Substitutions in a minibinder against a Kiritimatiellota HMA domain-containing protein

The target was an HMA domain-containing protein from Kiritimatiellota.

Target sequence: MKKQLLYSIFLVAALLSAACHRNDIRTETFQIEQLRSDEGVQLIAKALKTLPGIQEIRPNLETHTLTVVFNGRMLYLKNIEYTIVHAGFSLPYWPAPDEAKASLPEELQ

Starting binder: SEKRELLYKIEYYTVEKIMKQGIYIQDFILEEDEIKEILKKFGLDADKVLKELKKYMKKLGKDDKITQEDFDNFMELLLQ

All structures and binding effects described here are computed predictions, and none was measured in an experiment.

With I18V+Q68R, the binder's predicted hold on the target loosened relative to the starting design. Binder I18, in helix 1, had made no lasting contact, while Q68, in helix 4, had rested against target Y76. The mutant could not be placed reliably, leaving the effects of the smaller valine and the charged arginine unresolved.

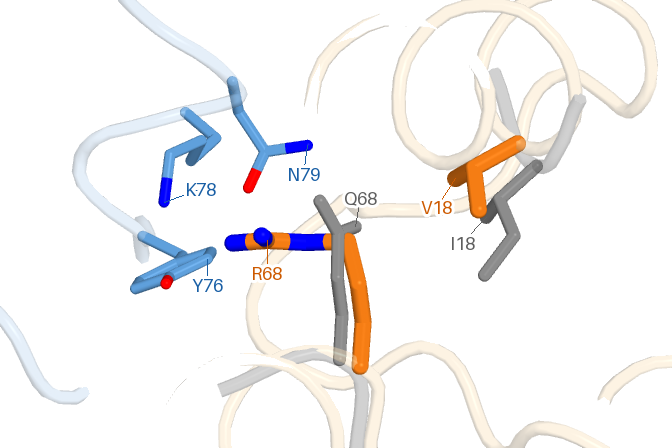
Q68R and I18V overlaid on the earlier pose near target Y76, K78 and N79, with old side chains gray, new ones orange and target residues blue. The close-ups each come from a single predicted structure, whose polar contacts are dashed; the text follows the consensus of the predictions, so the two can differ.

Y12F+M19R+E69Q was a weaker predicted binder than the current lead, still the starting design. In binder helix 1, Y12 had lain against target K78, Y93 and W94, and M19 against Y82. Binder E69 had formed a salt bridge with target R26. No dependable pose emerged; losing that charge pair or charging a nonpolar contact may have contributed.

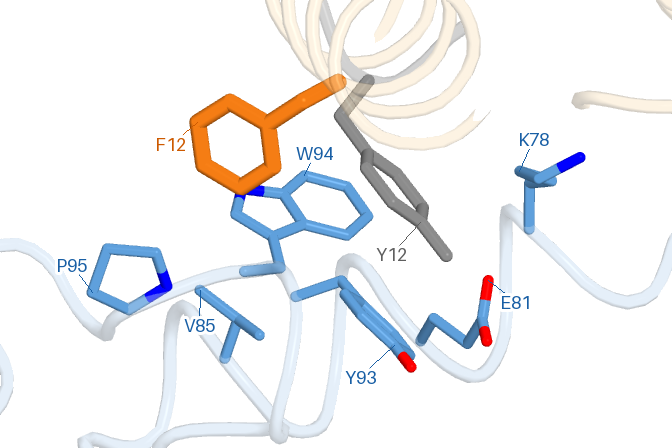
Y12F overlaid on the earlier pose near target K78, Y93 and W94.

For E11W+Q68R, the model expected binding to fall. Binder E11, in helix 1, had formed a salt bridge with target K78, which tryptophan cannot do. The mutant's position was uncertain, so no compensating contact could be identified.

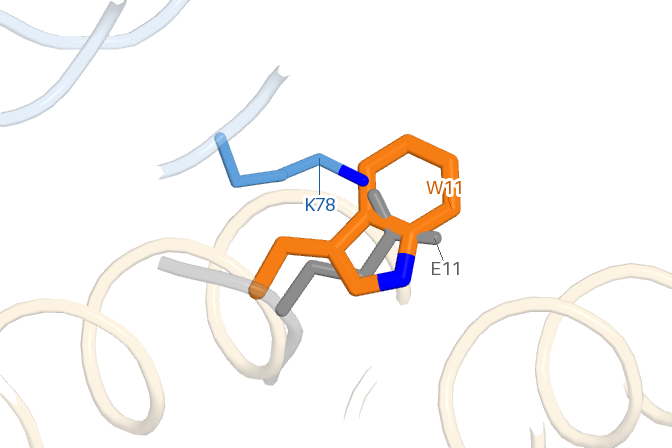
E11W overlaid on the earlier pose beside target K78.

The calculations indicated that V15T+E16T+Q26R disfavored complex formation. Binder V15 and E16, in helix 1, had both met target Y82 and W94, while loop residue Q26 had only grazed target R73 and M74. No binding mode was established, but a hydroxyl at position 15 plausibly suited the aromatic surface less than a methyl.

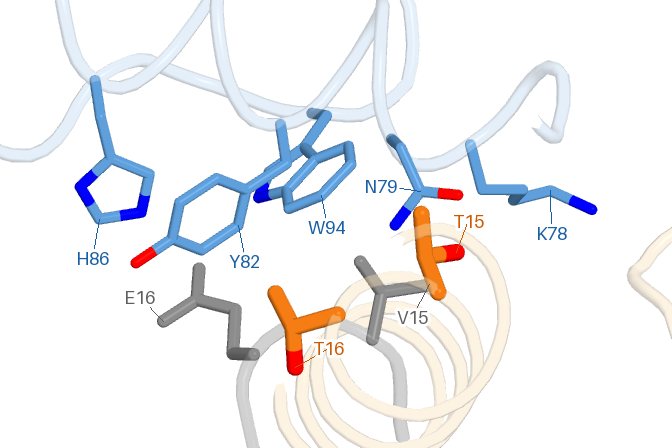
V15T and E16T overlaid on the earlier pose near target K78, Y82 and W94.

Y8I+D72Q was expected to bind more weakly than the current lead. Binder Y8, in helix 1, had leaned on target Y93, and D72, in helix 4, had hydrogen-bonded to target Y76 and paired with K78. The mutant lacked both the ring and the charge, and its orientation remained unresolved.

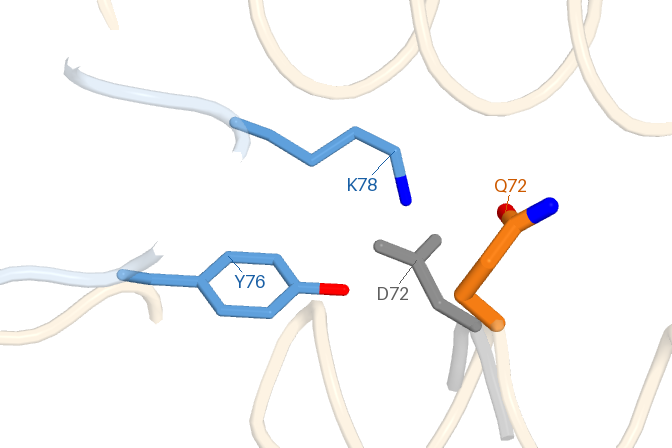
D72Q overlaid on the earlier pose beside target Y76 and K78.

In the model, E16D+Q26N weakened the interface. Both substitutions shortened a side chain while preserving its chemistry. With no trustworthy pose, it could only be inferred that aspartate might reach target Y82 and W94 less well, or favor the helix less.

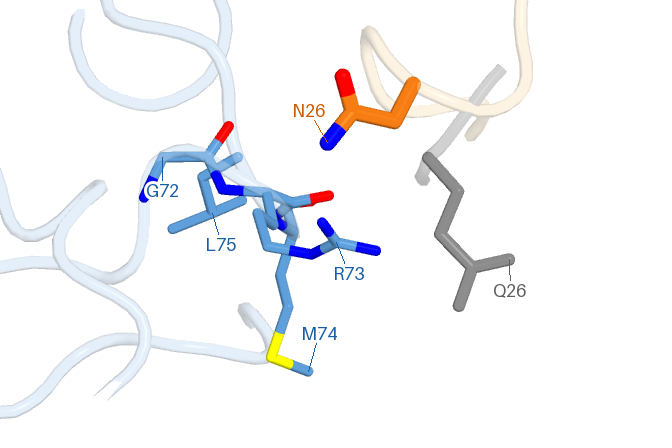
Q26N overlaid on the earlier pose near target R73 and M74.

With S1Q+V15Y+A46P, the predicted hold loosened. Binder S1 and A46 had made no persistent target contact, whereas V15 had sat against target K78, Y82 and W94. The complex was poorly defined. Tyrosine may have crowded that site, or proline may have disturbed binder helix 3.

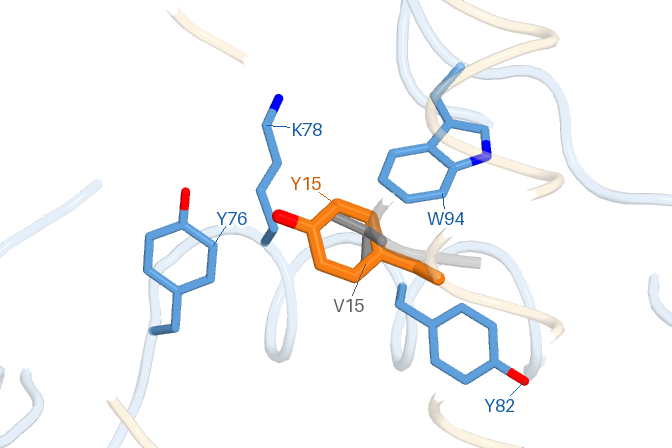
V15Y among target Y76, K78, Y82 and W94.

E16K+E69D was a poorer predicted binder than the current lead. It reversed a charge beside target Y82 and W94 and shortened the acid that had paired with target R26. Either could have mattered, since the model settled on no clear arrangement.

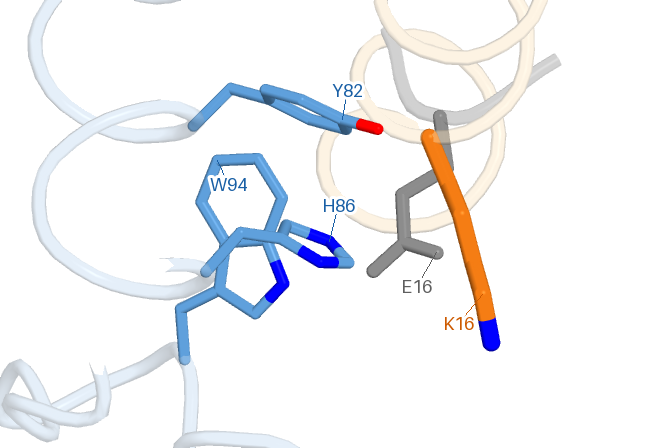
E16K overlaid on the earlier pose near target Y82, H86 and W94.

For Y12L+I25K, the model expected binding to rise sharply. Binder L12 kept the contact with target W94 but not those with K78 and Y93. In the binder loop, I25 had brushed target M74, whereas K25 had no regular partner. The binder shifted: its F28 met target M74 and L75, its Q68 hydrogen-bonded to target N79, and its Y24 left target L51. The gain probably came from this repositioning, though neither substitution could be credited alone. This mutant became the current lead.

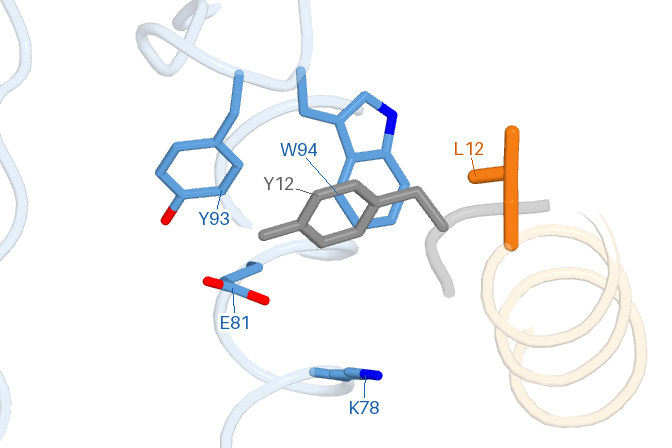
Y12L near target K78, Y93 and W94.

The calculations indicated that L12Y+Q68R strongly disfavored complex formation. It restored the larger ring where leucine had touched target W94 and replaced the glutamine that had engaged target Y76 and N79. No credible pose was available to explain the loss.

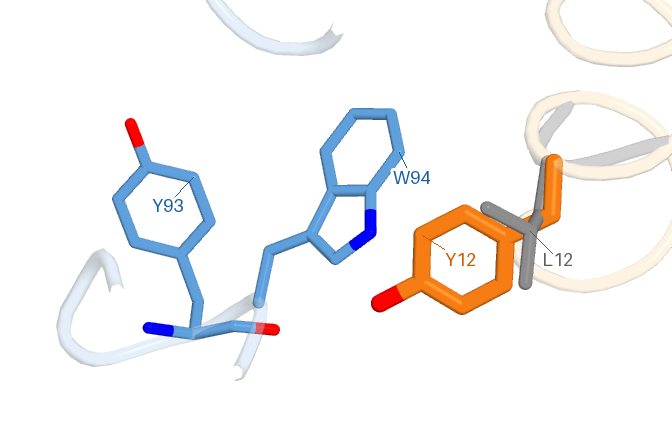
L12Y overlaid on the earlier pose beside target Y93 and W94.

E11W+Q68R, now made on the Y12L+I25K background, was expected to bind far more weakly than the current lead. It again removed the acid paired with target K78, and again the binder could not be located with confidence.

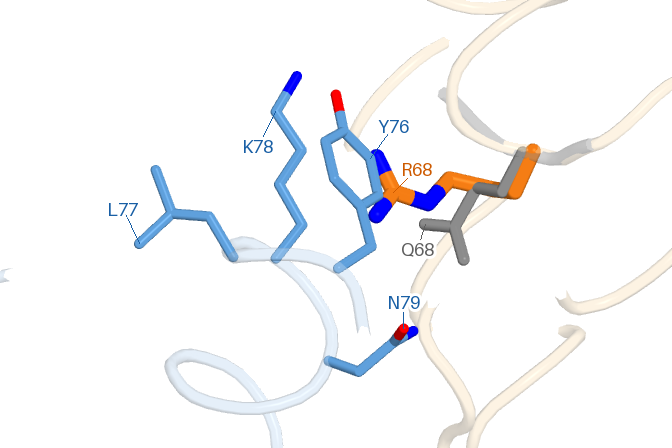
Q68R overlaid on the earlier pose near target Y76, K78 and N79.

In the model, E11W+L12Y+Q68R greatly strengthened the interface, and it became the current lead. The binder moved again. Its W11 traded the salt bridge for packing against target K78 and W94. Its Y12 reached beyond target W94 to Y82, V85, H86 and P97, hydrogen-bonding to H86, while R68 retained glutamine's contacts with target Y76 and N79. Binder R4 gained a hydrogen bond to the target Y93 backbone and Y8 settled against Y93 and W94, although binder F28 lost its hold on target M74, L75 and N79.

The two preceding mutants had each lacked only W11 or Y12, suggesting that the rings worked together to cover this largely aromatic surface. The first E11W+Q68R mutant had differed from this one only in lacking I25K, so that substitution also mattered, for reasons the contacts did not reveal.

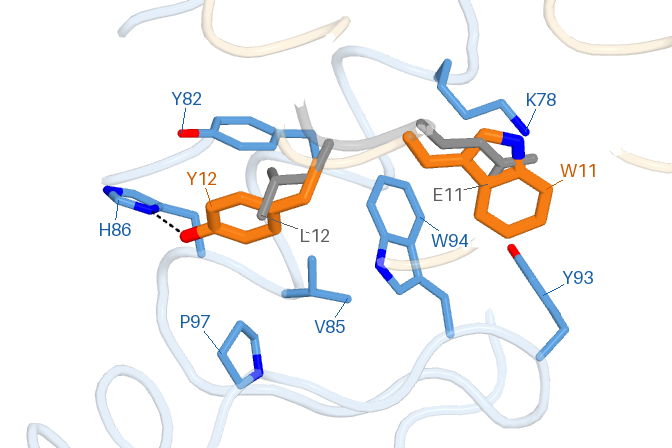
L12Y and E11W near target K78, Y82, H86 and W94, with the old binder overlaid on the new pose.

With Y12D+R68F, the predicted hold loosened considerably. Binder D12 still hydrogen-bonded to target H86 but lost the ring's broad packing. Binder F68 lay against target Y76 and K78 without bonding to N79. Binder D72 gained a salt bridge to target K78, but the R4 and Y8 contacts with target Y93 disappeared, as did the E16 hydrogen bond to target Y82. Polar pairing apparently could not make up for these losses.

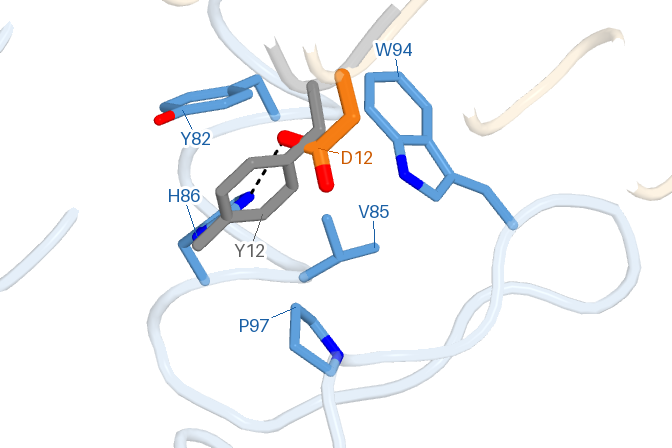
Y12D among target Y82, V85, H86, W94 and P97.

Y24F+R68L was a much weaker predicted binder than the current lead. Binder loop residue Y24 had nestled against target L51, P52 and L75, with a backbone-to-backbone hydrogen bond to Y76. Phenylalanine could in principle preserve these, whereas leucine could not replace the R68 side-chain bond to target N79. The pose was too uncertain to assign the cause.

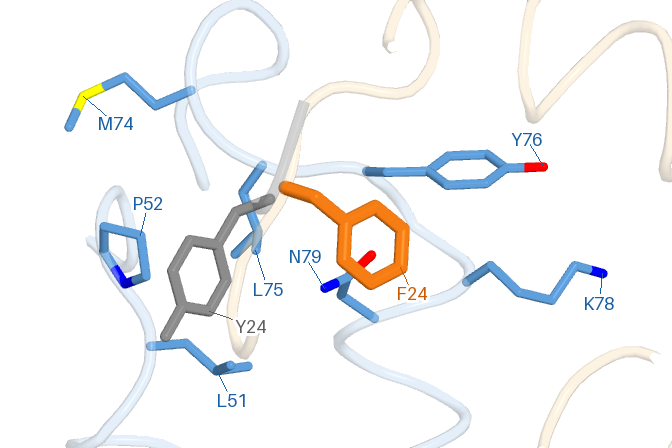
Y24F overlaid on the earlier pose near target L51, P52, L75 and Y76.

For Y8W+Y12N+Q26M, the model expected binding to fall steeply. Binder Y8 had fitted against target Y93, W94 and P95, and Q26 had hydrogen-bonded to target R26 while touching Y76. No convincing complex formed. A bulkier ring at 8, a missing ring at 12 and a lost polar group at 26 were all possible causes.

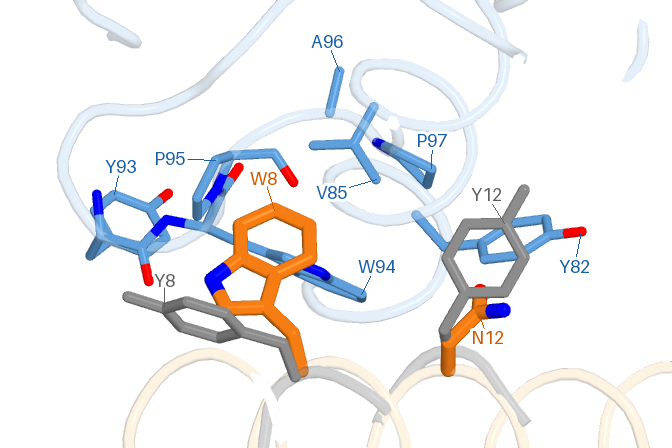
Y12N and Y8W overlaid on the earlier pose near target Y82, Y93, W94 and P95.

The calculations indicated that Y12E+E69D+D72E strongly disfavored complex formation. It replaced the binder's Y12 ring with an acid and altered the reach of E69 and D72, which had both rested on target Y76. The placement was unreliable, but the result was consistent with a need for aromatic bulk at position 12 in this lead.

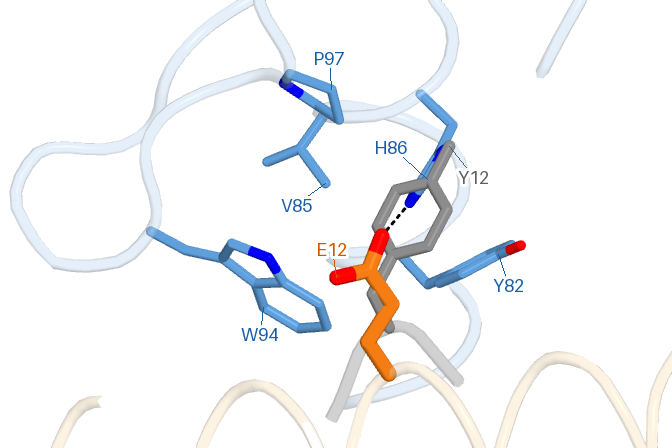
Y12E among target Y82, V85, H86, W94 and P97.

R4F+Y24Q+E69R was expected to bind much less well than the current lead. It removed the binder's hydrogen-bond donor to the target Y93 backbone and its ring beside target L51 and P52, and reversed a charge next to target Y76. Without a well-defined complex, these effects could not be separated.

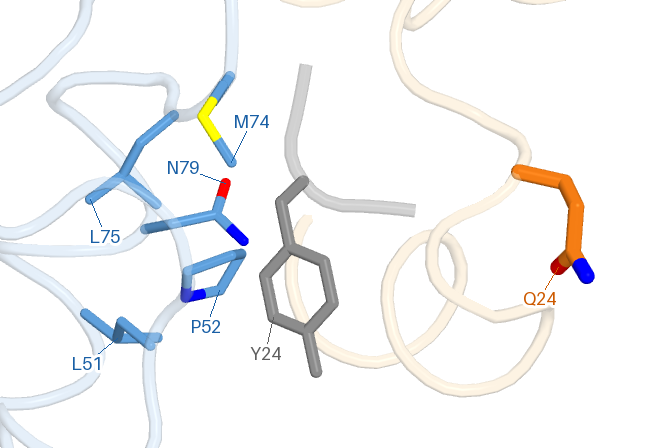
Y24Q overlaid on the earlier pose near target L51, P52 and L75.

The best design overall carried E11W+I25K+Q68R, with position 12 returned to tyrosine. It had a confidently modelled interface and far better predicted binding than the starting design.

Final binder: SEKRELLYKIWYYTVEKIMKQGIYKQDFILEEDEIKEILKKFGLDADKVLKELKKYMKKLGKDDKITREDFDNFMELLLQ

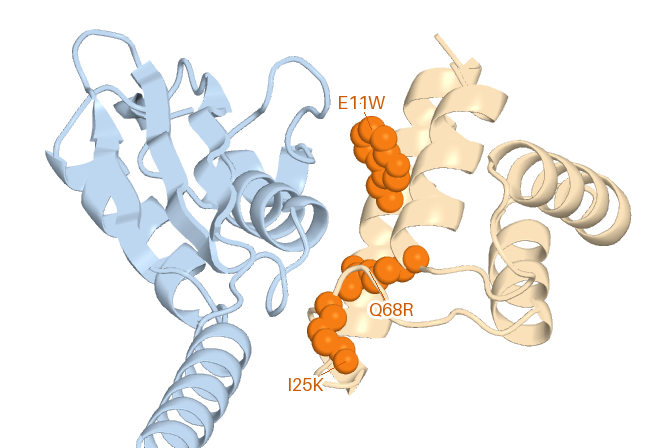
The final complex, with the target pale blue, the binder pale orange and side chains differing from the start as orange spheres.

The predictions favored an aromatic face on binder helix 1: Y8 against target Y93, W94 and P95, W11 against K78 and W94, and Y12 spanning Y82 to P97 while bonding to H86. Nonpolar V15 and M19 and hydrogen-bonding R4 and E16 completed that face. In the binder loop, the favored design placed a ring at 24 against target L51, P52 and L75, lysine at 25, and a polar Q26 toward target R26. On helix 4, it surrounded target Y76 with the acids E69 and D72 and a residue at 68 able to hydrogen-bond to target N79.

The predictions disfavored mutants with acidic or small polar residues at binder position 12, nonpolar residues at 68, or replacements for Y24, although each of these came with other substitutions. The clearest preference was for keeping W11, Y12 and K25 together, since the final design's predicted advantage vanished when any one was absent.